# Minibinder variants against an actinomycete polyketide cyclase/dehydrase

An arginine near the C terminus of the target, a polyketide cyclase/dehydrase from Actinomycetes, marked the binding site. It met three residues of the starting design, an 84-residue minibinder that engaged the target through two helices.

Target sequence: MAIVARTVQAPPDRVFAVLADGWTYSDWVVGTVHIRDVESSWPAPGSKLHHKAGPWPLSLHDSSTVLACTPDRELRLNAGLWPLGEAIVGIRLEPLNGGSATRVVIEEDFEAGPLRWIRNKVNDLILHRRNVETLRRLADIAERNR

Starting binder: GLSPKQTFIVFINSFQLFQFIMSNIAYKIRQDNPEEYFDSPEERYEFLYEEYLKIYRIAFPIFLILFRKLVKILSKIADELENQ

Here is the predicted structure of the unmutated complex.
Amino acid sequence: MAIVARTVQAPPDRVFAVLADGWTYSDWVVGTVHIRDVESSWPAPGSKLHHKAGPWPLSLHDSSTVLACTPDRELRLNAGLWPLGEAIVGIRLEPLNGGSATRVVIEEDFEAGPLRWIRNKVNDLILHRRNVETLRRLADIAERNR
Amino acid sequence: GLSPKQTFIVFINSFQLFQFIMSNIAYKIRQDNPEEYFDSPEERYEFLYEEYLKIYRIAFPIFLILFRKLVKILSKIADELENQ
């Protein structure tokens, strides 16, 4: 399980609004370069976001499915991470400073697929750096740095 | 040389780094082309995707060349360590 956290200078409902807009994911999720489709029920449990990770010659299209959603507090996804397989990604929002800021925590677990068999220190460092940058981009959007 | 498993691990690590680099390029393209430049979100989306693909079509073959060189170097090192 990999855990990365960042303080975002925006209330939890504003941060969650970004998570609830599936079309923003190419803007903040490192490795997601294109959003092809977002189900209208996103982020309701069971809803899907269809994306590409590295276009041609990588012809595989991947999707992310919501496993659980608690508005303004938590979004849990089963994320397709071609070529690495699938991961369970938990995003938690903890109110700070009386609700004017948010501690955003990303937890990532490679329970499904071959990624659990190829873990190493180099891979862990790269994934850590990816999630640090993802949170920085999320903060930029939520703090209105578009 | 390198086993198939070792080669796959080298590929995954190298590809993740490549994708991290490409993600930063995509982010810059998006920042350079705000919504005001376009008549609709769909028009913007198609433009950003095409610009990204132009770069990706050049960068991915270069990545593959570098990856193949890395595997050759690592295979030679592995052979030398076993023979020494």

All structures and binding effects described here were computed, and none was measured. Each round mutated the template, meaning the best binder so far.

## Round 1

Helix 2 received arginine in place of Tyr45, which had grazed target His34. Predicted binding was much stronger, and this variant became the template. Arg45 lay against target Trp23, suggesting a favorable pairing of cation and aromatic ring.

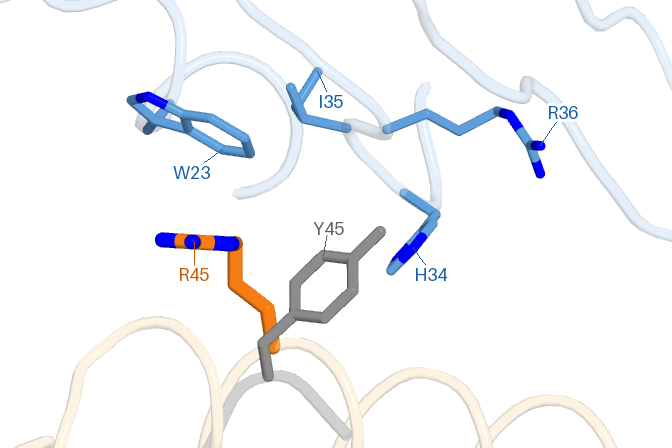
Arginine (orange) in place of Tyr45 (gray), with target Trp23 and His34 (blue). These views use one predicted model apiece and draw its polar contacts as dashes; the description keeps to bonds found in a majority of the models.

## Round 2

Methionine went in place of Phe8, a helix 1 residue without a steady target contact. Computed binding was essentially unchanged, and the template stayed. Met8 only brushed target Ile118, consistent with a peripheral position.

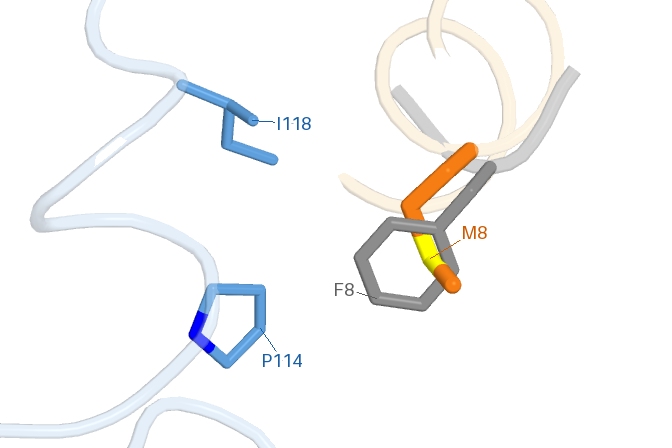
Methionine in place of Phe8, with target Pro114 and Ile118.

## Round 3

Leucine was tried in place of Ile12, which rested on target Leu115 from helix 1. Predicted binding held level, so the template was kept. Leu12 met target Leu84 and Ile118, apparently trading one hydrophobic contact for others.

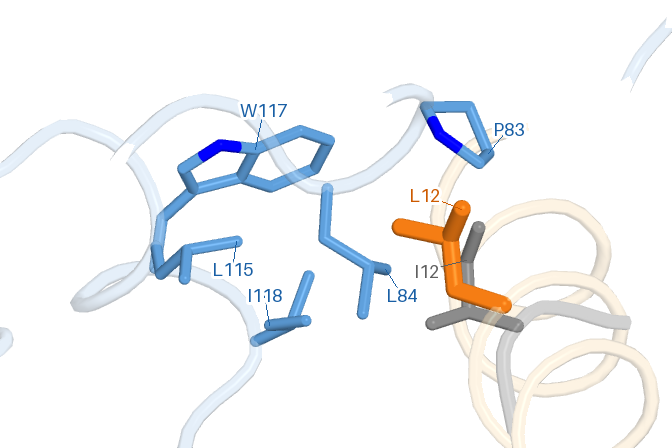
Leucine in place of Ile12, with target Leu84, Leu115 and Ile118.

## Round 4

Helix 2 took phenylalanine in place of Tyr49, which touched target Val33 and His34 and hydrogen-bonded to target Lys52. Computed binding hardly moved, and tyrosine stayed. Phe49 contacted all three residues, so the hydroxyl seemed dispensable.

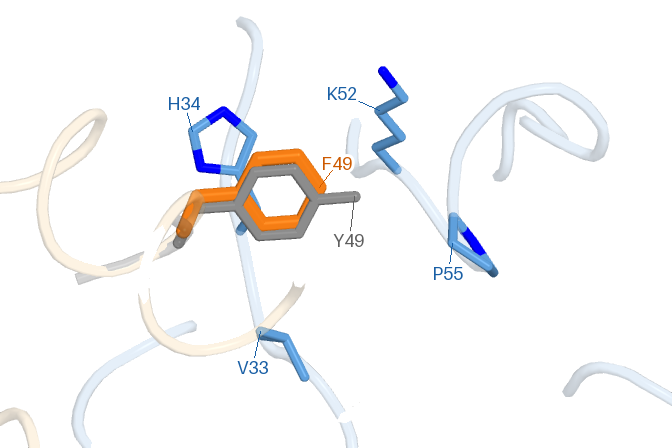
Phenylalanine in place of Tyr49, with target Val33, His34 and Lys52.

## Round 5

Glutamate stood in place of Gln19, a helix 1 residue that skimmed target Arg130. The mutation was predicted to stabilize the complex and was carried forward. Glu19 had no steady partner, so its contacts did not explain the gain, though longer-range attraction to the target's arginines may have helped.

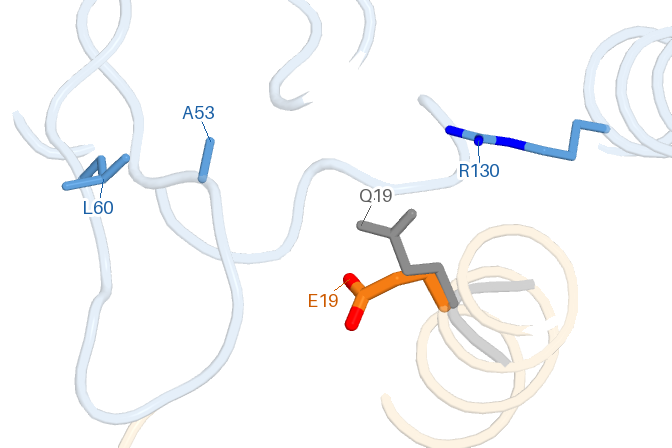
Glutamate in place of Gln19, with target Ala53, Leu60 and Arg130.

## Round 6

This round combined proline in place of Arg30 with histidine in place of Tyr56. Arg30 had formed a salt bridge with target Asp27 and hydrogen bonds to the backbone of target Ser26 and Val33, while Tyr56 lay against target Pro55 and Trp56. Computed binding went down sharply, and neither mutation was kept.

Pro30 made no lasting contact, and His56 retained only target Pro55. Proline may have distorted helix 1, but the two effects were not separated.

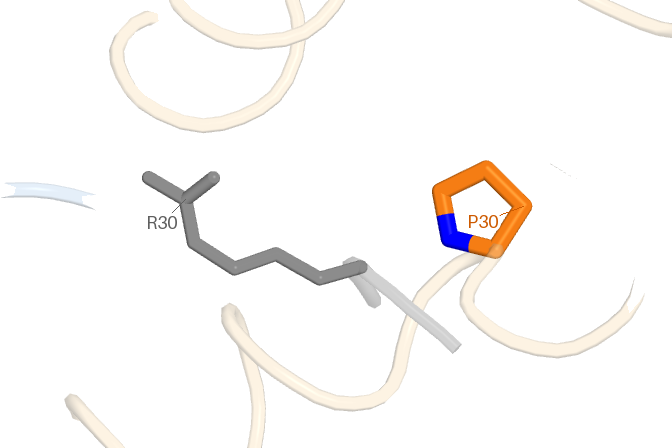
Proline in place of Arg30, with the old binder laid onto the new pose and no target residue near enough to draw.

## Round 7

Leucine in place of Phe20 came with lysine in place of Arg57. Phe20, on helix 1, had nestled among target Val30, Arg129, Arg130 and Glu133, whereas Arg57 had no regular partner. Predicted binding was weaker, and the template stood.

Leu20 kept only target Arg130, and Lys57 reached target Trp56. Losing the broad ring was a plausible cause, although either mutation could have contributed.

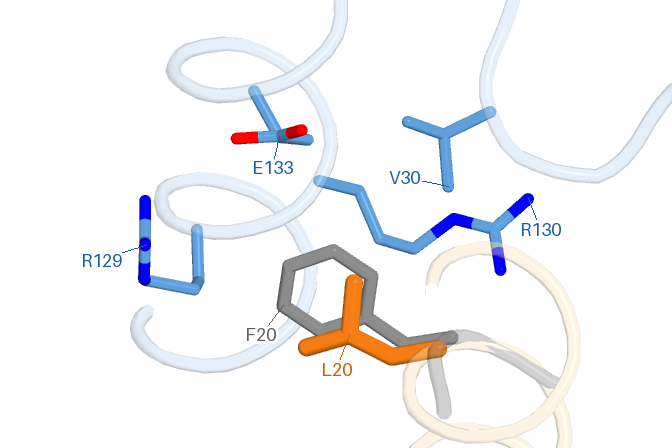
Leucine in place of Phe20, with target Val30, Arg129, Arg130 and Glu133.

## Round 8

Helix 2 carried methionine in place of Tyr52, which had leaned on target Val33. This was predicted to destabilize the complex and was dropped. Met52 scarcely reached that valine, suggesting that a flexible chain covered it less well than a ring.

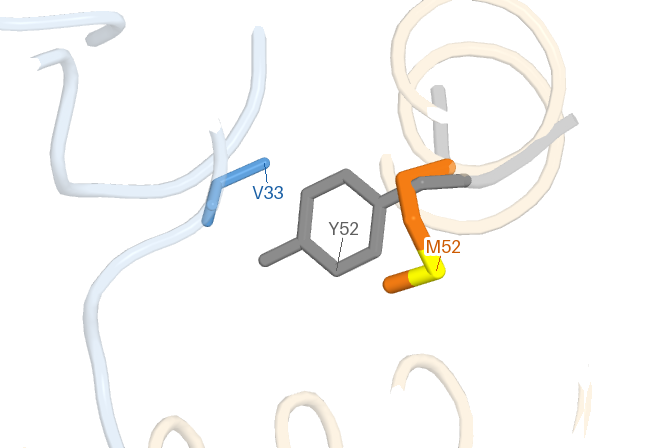
Methionine in place of Tyr52, with target Val33.

## Round 9

Helix 1 received phenylalanine in place of Gln16 and isoleucine in place of Asn24. Gln16 had lightly touched target Leu84, Asn123, Ile126 and Arg130, and Asn24 had hydrogen-bonded to target Arg137. Predicted binding was far weaker, so both were discarded.

Phe16 pressed against target Leu84, Ile126 and Leu127, but Ile24 could not supply the hydrogen bond, and binder Ser23 lost its bond to target Gly31. The missing polar contacts or the ring's bulk may have been responsible.

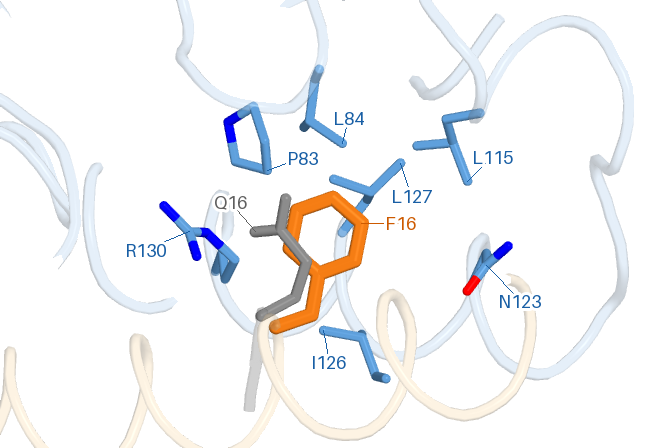
Phenylalanine in place of Gln16, with target Leu84, Ile126 and Leu127.

## Round 10

Tyrosine returned in place of Arg45, the partner of target Trp23. Computed binding went down steeply, and arginine was retained. Tyr45 settled on target His34 instead, supporting the inference that the tryptophan contact mattered.

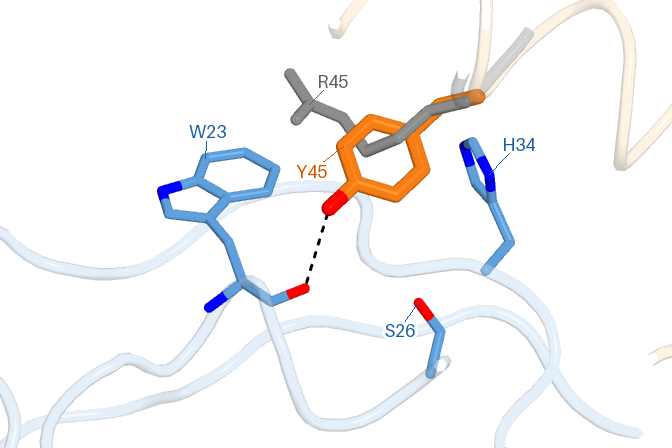
Tyrosine in place of Arg45, with target Trp23, Ser26 and His34.

## Round 11

Glutamate went in place of Ile12, which in this template touched target Ile118. Predicted binding was about the same, and the template was unchanged. Glu12 lay against target Pro83 and Leu84, perhaps exposed enough to keep its charge in water.

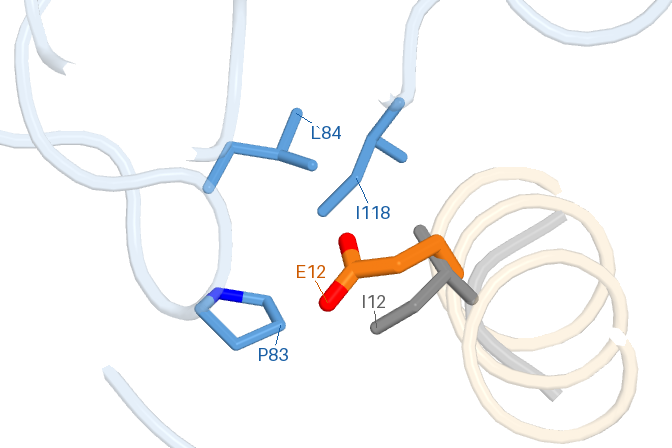
Glutamate in place of Ile12, with target Pro83, Leu84 and Ile118.

## Round 12

Glutamine was tested in place of Arg30, which bonded to the target backbone and paired with target Asp27. Computed binding showed little change, and arginine stayed. Gln30 still touched that aspartate and hydrogen-bonded to its backbone, so a neutral polar contact apparently sufficed.

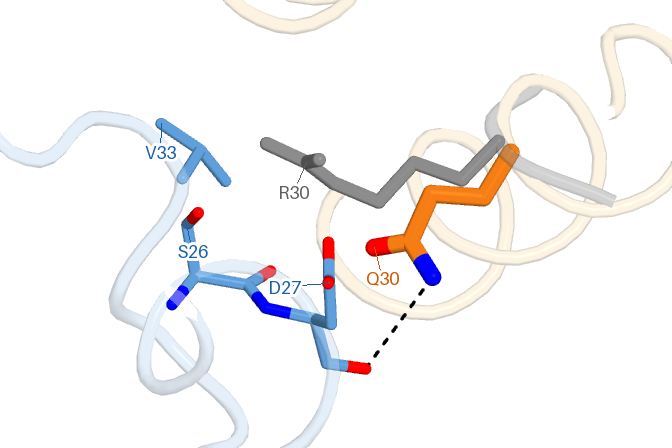
Glutamine in place of Arg30, with target Ser26, Asp27 and Val33.

## Round 13

Serine in place of Ile9 accompanied tyrosine in place of Arg45. The old residues had contacted target Ile118 and Trp23, respectively. The pair was predicted to destabilize the complex greatly and was set aside.

Ser9 grazed target Ile118 and Asn120, while Tyr45 moved to target His34 and Ile35. Given round 10, losing the arginine could have accounted for the drop, leaving serine's effect unclear.

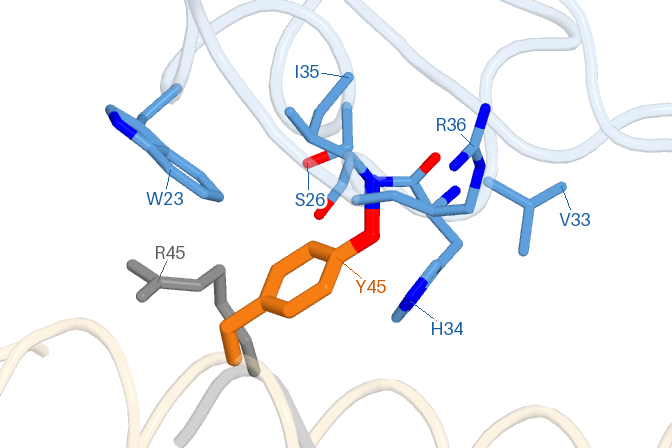
Tyrosine in place of Arg45, with target Trp23, His34 and Ile35.

## Round 14

Isoleucine stood in place of Phe20, whose ring spanned target Val30, Arg129, Arg130 and Glu133. Computed binding went down, and phenylalanine remained. Like leucine earlier, Ile20 reached only target Arg130, suggesting that these smaller aliphatic chains could not cover the patch.

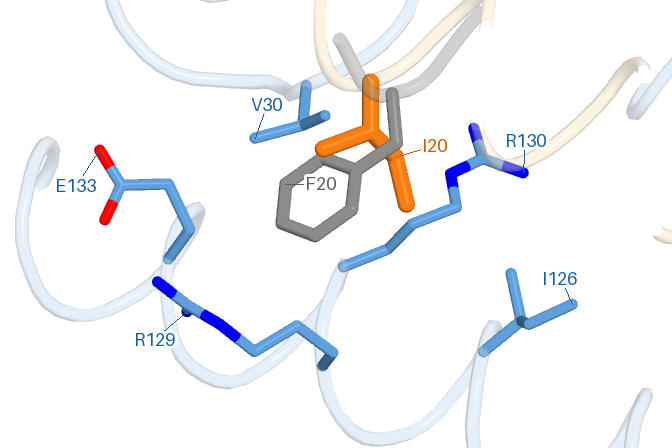
Isoleucine in place of Phe20, with target Val30, Arg129, Arg130 and Glu133.

## Round 15

Helix 2 took serine in place of Tyr49 and isoleucine in place of Tyr52. Both tyrosines had touched target Val33, and Tyr49 also met target His34 and Lys52. Predicted binding was much weaker, leaving the template as it was.

Ser49 retained only target His34, while Ile52 still contacted target Val33. Reduced aromatic surface was the likely cost, with each mutation's share unknown.

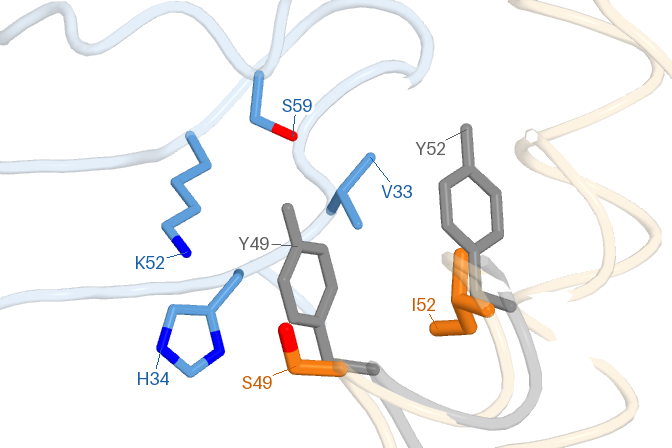
Serine in place of Tyr49 and isoleucine in place of Tyr52, with target Val33, His34 and Lys52.

## Round 16

Leucine in place of Gln16 was paired with aspartate in place of Ser23. Gln16 had loosely met target Leu84, Asn123, Ile126 and Arg130. Ser23 had touched target Val30 and hydrogen-bonded to target Arg137 and the backbone of target Gly31. Computed binding went up, and both mutations entered the template.

Leu16 fitted against target Asn123, Ile126 and Leu127, while Asp23 kept serine's partners and formed a salt bridge with target Arg137. Closer packing, charge pairing or both probably helped.

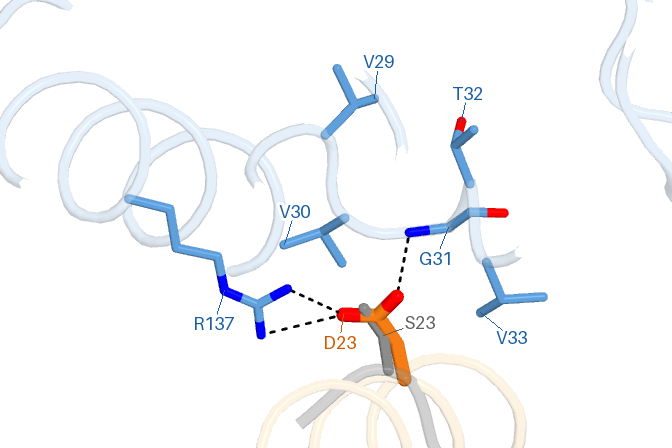
Aspartate in place of Ser23, with target Val30, Gly31 and Arg137.

## What the predictions favored

The best design came from round 16, with far stronger predicted binding than the start. It carried leucine in place of Gln16, glutamate in place of Gln19, aspartate in place of Ser23 and arginine in place of Tyr45.

Final binder: GLSPKQTFIVFINSFLLFEFIMDNIAYKIRQDNPEEYFDSPEERREFLYEEYLKIYRIAFPIFLILFRKLVKILSKIADELENQ

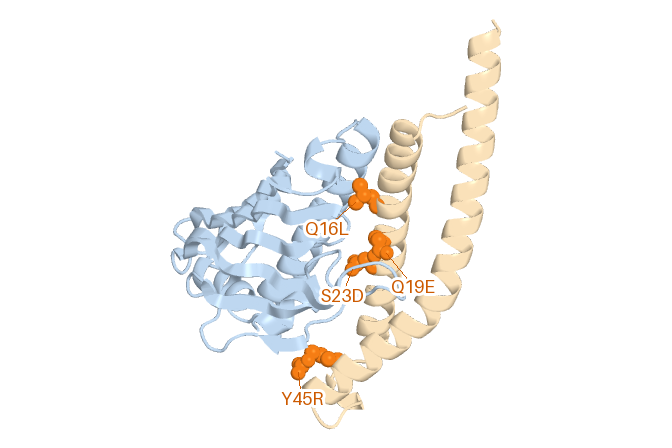
The final complex, with the target pale blue, the binder pale orange and side chains that differ from the start as orange spheres.

On binder helix 2, the predictions most clearly favored arginine at 45 against target Trp23, along with aromatic rings at 49 and 52 around target Val33. On helix 1, they favored phenylalanine at 20 and an acid at 19. Leucine at 16, beside target Ile126, and aspartate at 23, facing target Arg137, were favored as a pair. Binder positions 8 and 12 tolerated the substitutions tried, and 30 accepted glutamine.

The predictions argued against tyrosine at binder position 45 and against giving up the rings at 20 or 52. Proline at 30, histidine at 56, phenylalanine at 16, isoleucine at 24 and serine at 49 also warranted caution, though each was tested only alongside another mutation.